# Stepwise replacements in a minibinder against a MaoC-like domain-containing protein

The target was a bacterial MaoC-like domain-containing protein.

Target sequence: MQFSELKIGMKDSISKTITETDIILFAGITTDVNPAHINEEYAKTTMFKHRIAHGMLGAGLISAVLGTRLPGEGSIYLGQELKFLAPVYAEDTITATVEIIELIPEKNRVILKTICTNQNGIEVIAGKATLMKK

Starting minibinder sequence: QFTEEELEEMYEEAEEMLKRVIEIFEARGKKVNKKDIAYIEGLLEYLKENREKFFKDPELLMEFMSLMQY

All structures and binding outcomes described here were predicted computationally, and none was measured.

## Step 1: A27F and I40W

With A27F and I40W, the binder ranked far lower than the starting design, which remained the parent sequence. In helix 1, A27 had only grazed target N120, while I40 in helix 2 had rested against target M47. The variant could not be placed reliably on the target. Tryptophan may have crowded that methionine, but the two replacements were not separated.

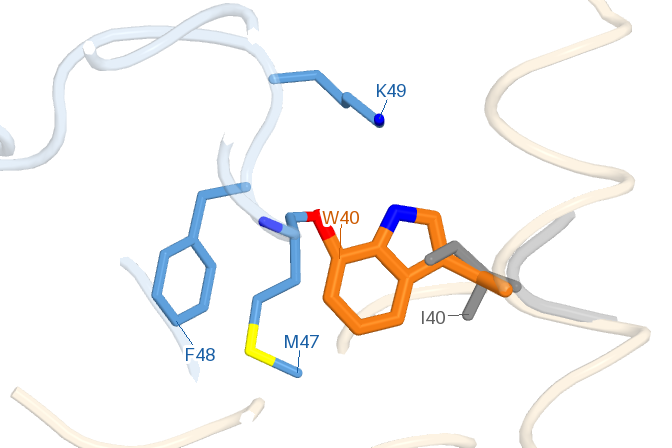
I40W beside target M47, F48 and K49, with the old side chain in gray, the new one in orange and target residues in blue. Throughout, dashed lines are the polar contacts of just the one model drawn; the text counts only contacts that most of the models share.

## Step 2: K31L

K31L left the ranking essentially unchanged and was not kept. The loop lysine had brushed target H50, whereas leucine found no stable partner. Elsewhere, binder Y39 gained contact with target M47, without evident benefit.

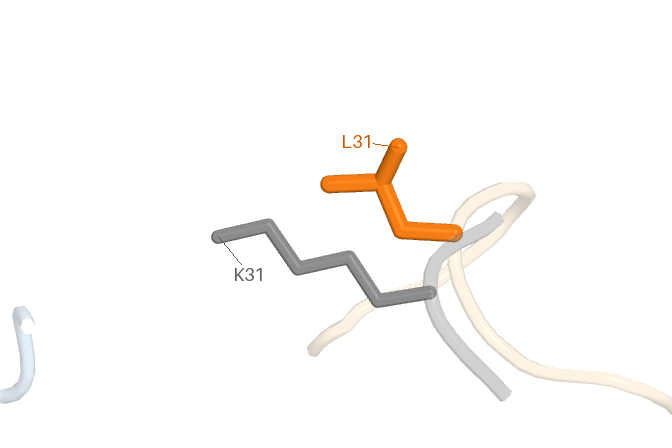
K31L, with no target residue near enough to be drawn.

## Step 3: M17F

Predicted affinity increased with M17F, and this variant became the parent sequence. The helix 1 methionine had lain against target L85 and A86. Phenylalanine kept both and also reached target M47 and F48, while binder Y39 settled against M47. The rigid ring probably helped by bridging the nonpolar surfaces of two target loops.

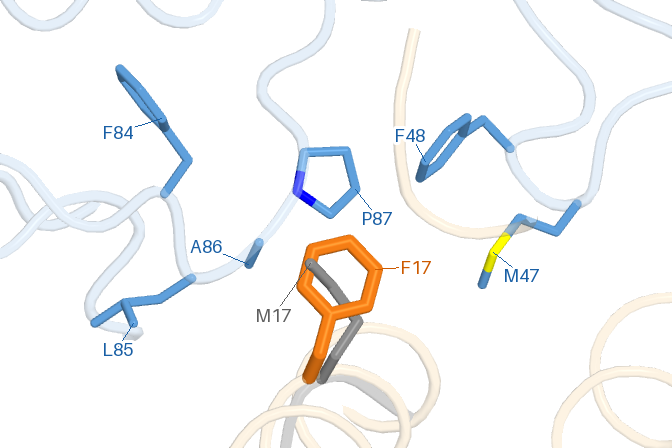
M17F among target M47, F48, L85 and A86.

## Step 4: R20I and Y70W

R20I with Y70W ranked far lower and was discarded. In helix 1, R20 had lain along target L85, A86 and I122 and hydrogen-bonded to the E123 backbone. The binder's terminal Y70 had contacted target A36, F48 and I52. No dependable binding arrangement emerged, perhaps because isoleucine lacked arginine's reach and hydrogen bonding, or because tryptophan was too large.

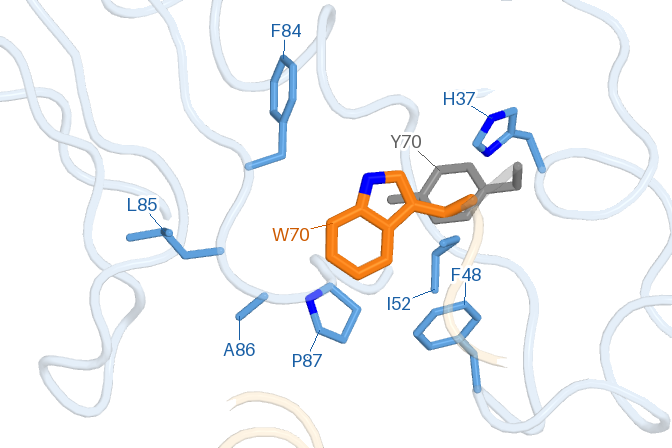
Y70W near target F48, I52 and F84.

## Step 5: F25Y and Y70M

Together, F25Y and Y70M made little difference to predicted affinity, and neither was retained. Position 25 in helix 1 exchanged packing against target F48 and K49 for hydrogen bonds to the backbone of M47 and F48. Binder M70 kept target F48 and I52, lost A36, and added F84, A86 and P87. Gains and losses may have offset each other.

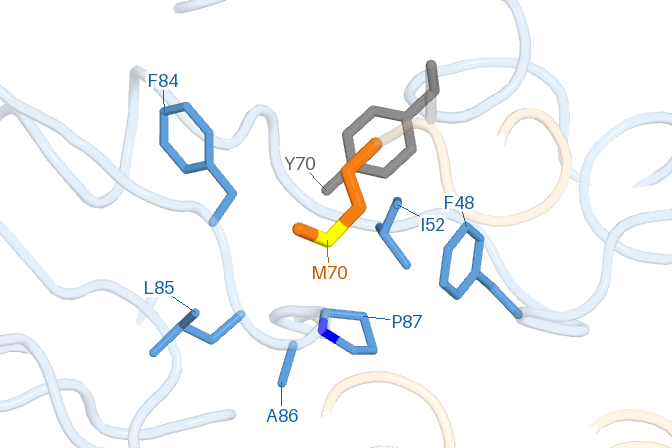
Y70M near target F48, I52, F84, A86 and P87, with the old binder superposed on the new pose.

## Step 6: I24V and Y39L

The variant carrying I24V and Y39L ranked lower and was set aside. In helix 1, I24 had covered target P87, Y89 and I122, but the shorter valine missed P87. In helix 2, L39 gave up the tyrosine's contact with target M47 and only skimmed K49. Binder R20 also lost target I122, although binder R28 gained target Y89. Reduced nonpolar packing was a plausible cause.

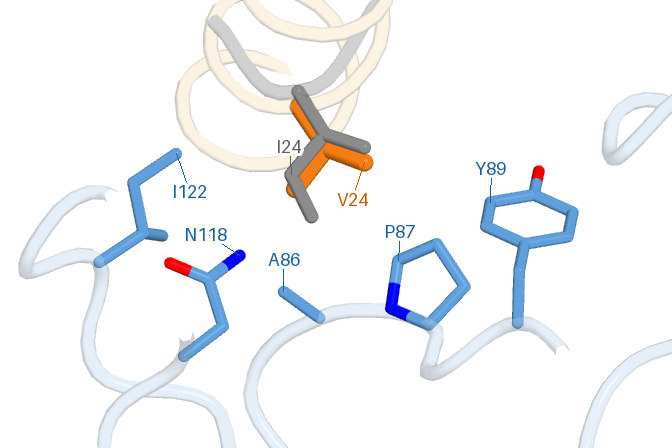
I24V facing target P87, Y89 and I122.

## Step 7: F17D and I40T

Predicted affinity decreased sharply with F17D and I40T, so both were rejected. Binder F17 and I40 had shared target M47, and F17 had also covered F48, L85 and A86. The new complex was too uncertain to interpret, but burying a carboxylate and a hydroxyl against this nonpolar patch would likely have been costly.

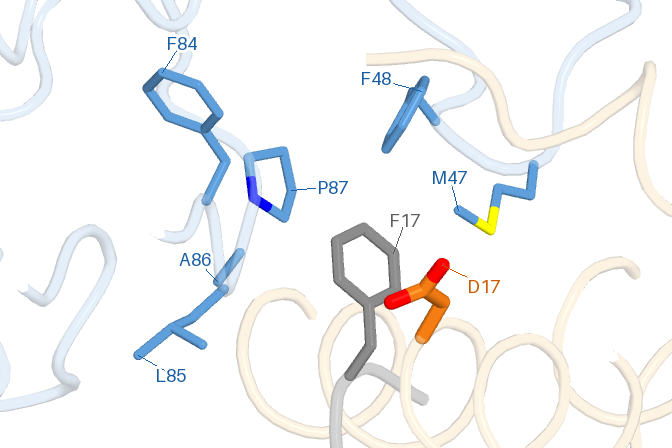
F17D with target M47, F48, L85 and A86.

## Step 8: F17I

F17I alone ranked far lower and was dropped. Where phenylalanine had spanned two target loops, isoleucine made only glancing contact with target F84 and L85. New contacts from binder L18 to target M47 and from binder V21 to target F48 did not compensate. Hydrophobicity was apparently insufficient without the ring's reach and shape.

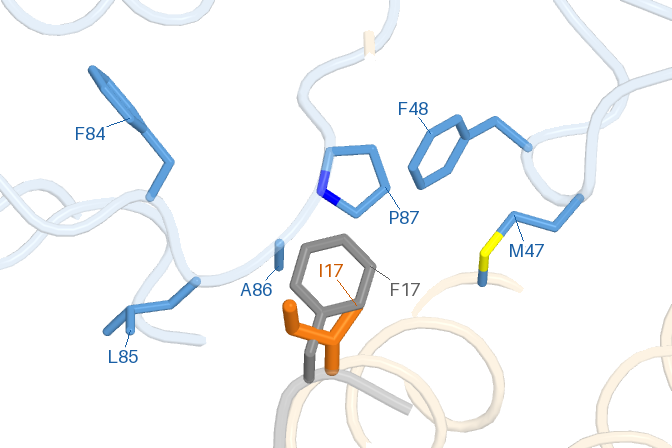
F17I near target M47, F48, F84 and L85.

## Step 9: M68F

M68F ranked level with the parent sequence and was not adopted. Both side chains at this helix 3 position leaned on target M47, and the ring found no additional partner.

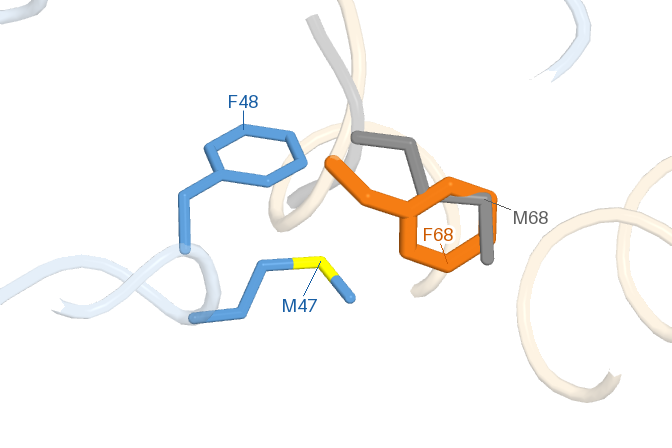
M68F beside target M47 and F48.

## Step 10: R20M and Y70F

Combining R20M with Y70F greatly decreased predicted affinity, and the parent sequence stood. Methionine could not reproduce arginine's hydrogen bond to the target E123 backbone, and phenylalanine removed the hydroxyl from the ring that had met target A36, F48 and I52. With the variant's placement unreliable and the replacements made together, the cause remained unresolved.

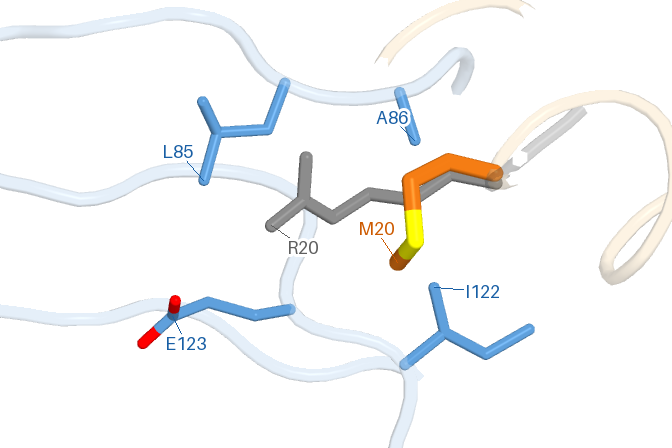
R20M alongside target L85, A86, I122 and E123.

## Step 11: A27Y

The ranking held steady with A27Y, which was not carried forward. Tyrosine lay against target N120 and I122, where alanine had scarcely reached N120, and binder R28 gained contact with target Y89. Position 27 thus seemed to have room for a ring without profiting from it.

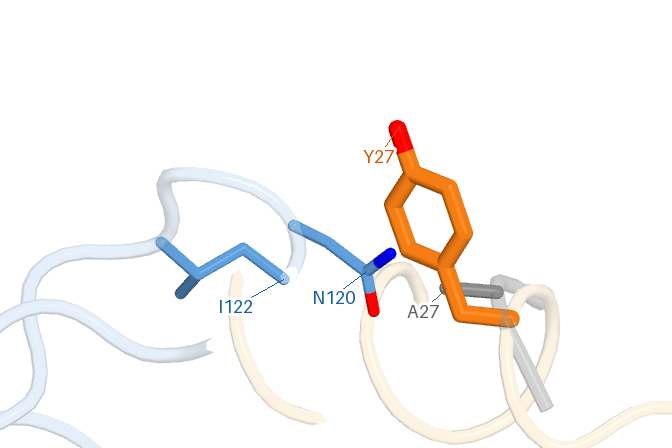
A27Y next to target N120 and I122.

## Step 12: I24R and R28E

The pair I24R and R28E ranked far lower and was discarded. Binder I24 had occupied the surface formed by target P87, Y89 and I122, while the loop residue R28 had lightly touched Y89. No trustworthy complex was obtained. A charge on that nonpolar surface, or a glutamate near target D92, could have been responsible.

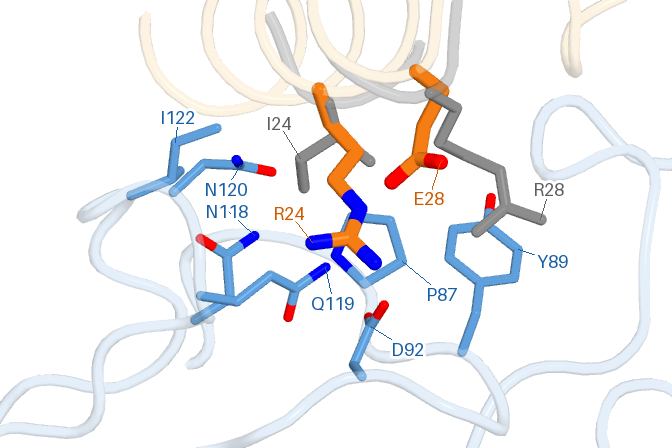
I24R and R28E near target P87, Y89, D92 and I122, with the variant superposed on the earlier design's pose.

## Step 13: V32F

V32F ranked higher and became the parent sequence. The loop valine had made no lasting target contact, whereas phenylalanine reached target K49, H50 and Y89. Binder R28 also formed a hydrogen bond to the target A90 backbone and a salt bridge with D92, and binder K31 settled against target H50. The ring may have anchored the loop so that its neighbors could engage.

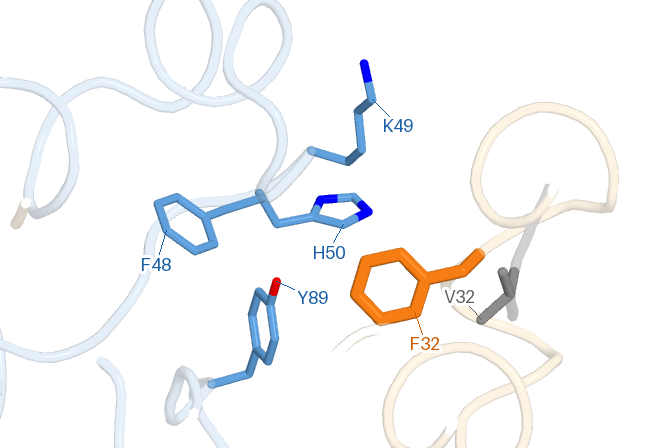
V32F with target F48, K49, H50 and Y89.

## Step 14: M62L

M62L had no appreciable effect on predicted affinity and was not kept. Neither side chain at this helix 3 position consistently touched the target.

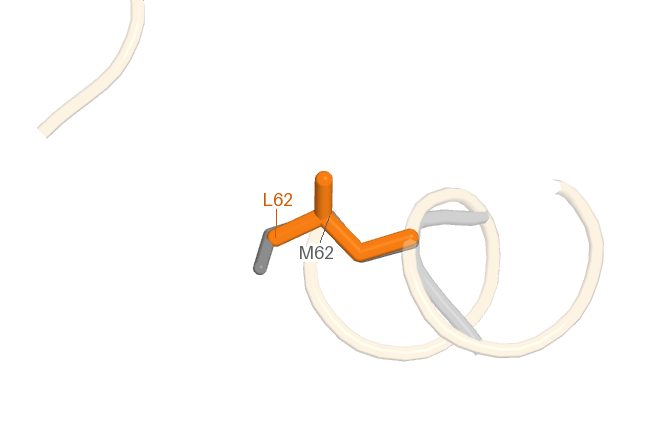
M62L, with no target residue within drawing distance.

## Step 15: L43P

After L43P, predicted affinity decreased steeply, and the replacement was rejected. Leucine had made marginal contact with target M47, and proline made no stable contact. So small a loss did not explain the result. More likely, proline disturbed helix 2, since it lacks the amide hydrogen needed for helical hydrogen bonding.

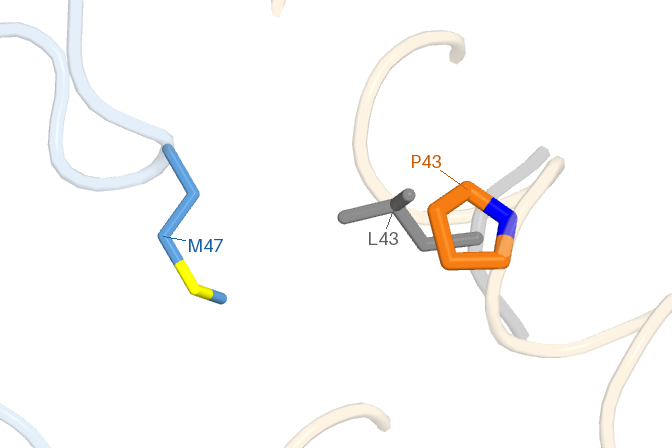
L43P near target M47.

## Step 16: G29P and Y39D

With G29P and Y39D the design ranked higher, and both entered the parent sequence. Binder Y39 had rested on target M47 and K49. Aspartate gave up M47 but stayed against K49 and formed a salt bridge with it, while binder K31 gained target Y89. Position 29 had no persistent target contact before or after. Charge pairing, stiffening of the loop by proline, or both may have contributed.

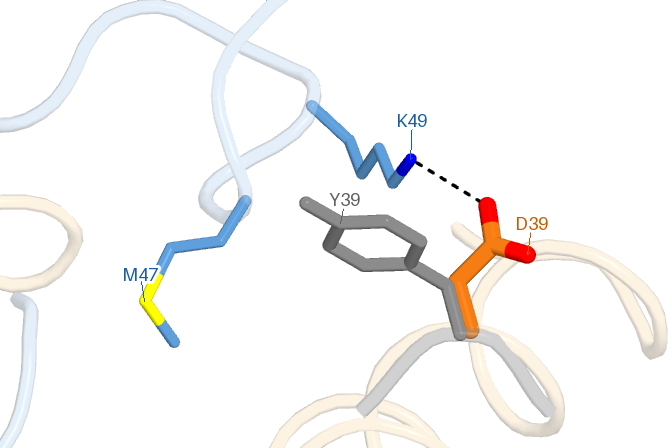
Y39D beside target M47 and K49.

## Step 17: L67Q and Y70Q

L67Q and Y70Q together increased predicted affinity and were carried forward. Position 67 in helix 3 remained at the fringe of target M47 and F48. Binder Q70 lost the tyrosine's contact with target F48 but kept I52, hydrogen-bonded to the A86 backbone, and joined its own backbone to that of G55 by a hydrogen bond. Binder M68 lost contact with target M47. Polar anchoring of the terminus was a plausible explanation, although Y70Q was not tested alone.

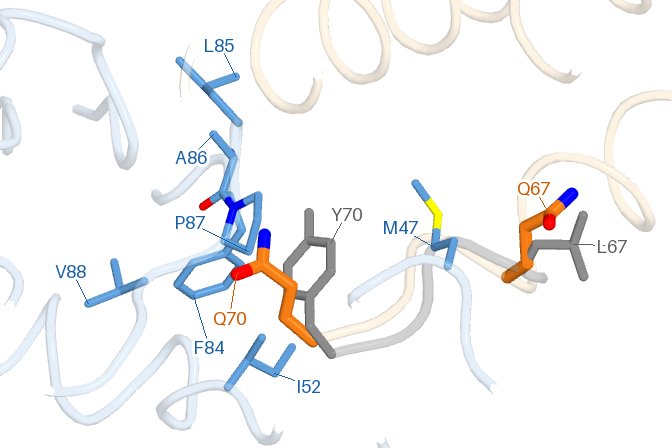
Y70Q and L67Q near target M47, I52 and A86.

## Step 18: F17W and R28Y

The design bearing F17W and R28Y ranked far lower and was not retained. Tryptophan kept the phenylalanine's partners and added target P87, while target M47 lost binder V21 and gained binder L43 and M68. Binder Y28 hydrogen-bonded to target E91, replacing the arginine's bond to A90 and salt bridge with D92. Either the lost charge pair or repacking around the larger ring could have outweighed the additions.

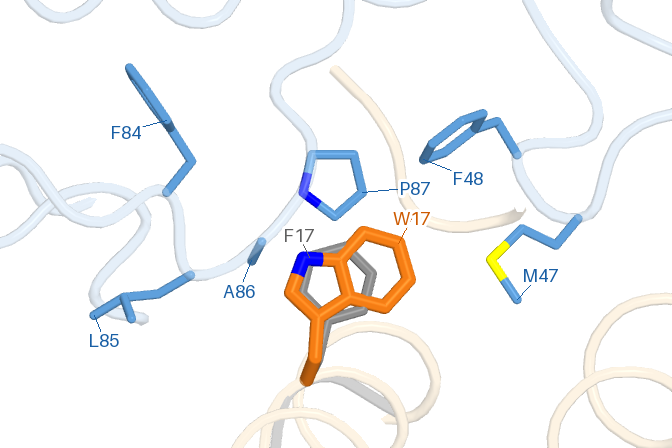
F17W among target M47, F48, L85, A86 and P87.

## Step 19: Y46E

Y46E ranked about the same as the parent sequence and was not adopted. This helix 2 position had no stable target partner in either form. The backbone hydrogen bond between binder Q70 and target G55 disappeared, suggesting that it was not essential.

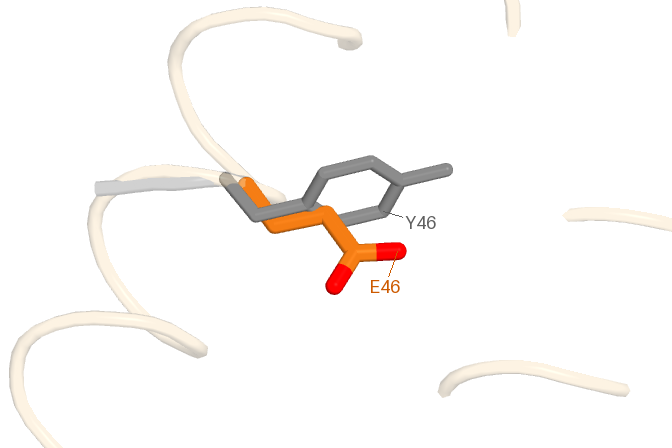
Y46E, with no target residue close enough to show.

## The final design and what the predictions favored

The best design came from step 17 and carried M17F, G29P, V32F, Y39D, L67Q and Y70Q. It ranked far higher than the start, and its interface was predicted with confidence.

Final sequence: QFTEEELEEMYEEAEEFLKRVIEIFEARPKKFNKKDIADIEGLLEYLKENREKFFKDPELLMEFMSQMQQ

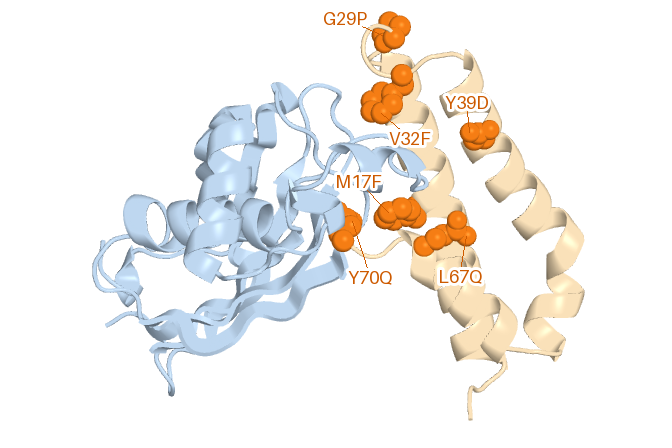
The final complex, with the target in pale blue, the binder in pale orange and side chains that differ from the start as orange spheres.

The predictions favored a nonpolar center on the binder, covering target M47, F48, L85, A86, P87, Y89 and I122. Phenylalanine was the best residue tried at binder position 17, supported by V21, I24, F25 and I40. Another phenylalanine at position 32 extended the interface over target K49, H50 and Y89.

Around this center, the favored design placed complementary polar groups. Binder E13, R28 and D39 paired with target K83, D92 and K49, respectively, and binder Q70 hydrogen-bonded to the target backbone. The long side chain of binder R20 lay across target L85, A86 and I122, although its bond to E123 was absent from the final model.

The predictions disfavored isoleucine at binder position 17 and proline at position 43 in helix 2. Paired replacements argued more tentatively against aspartate or tryptophan at 17, a shorter or charged residue at 24, tryptophan or threonine at 40, and removal of either R20 or R28.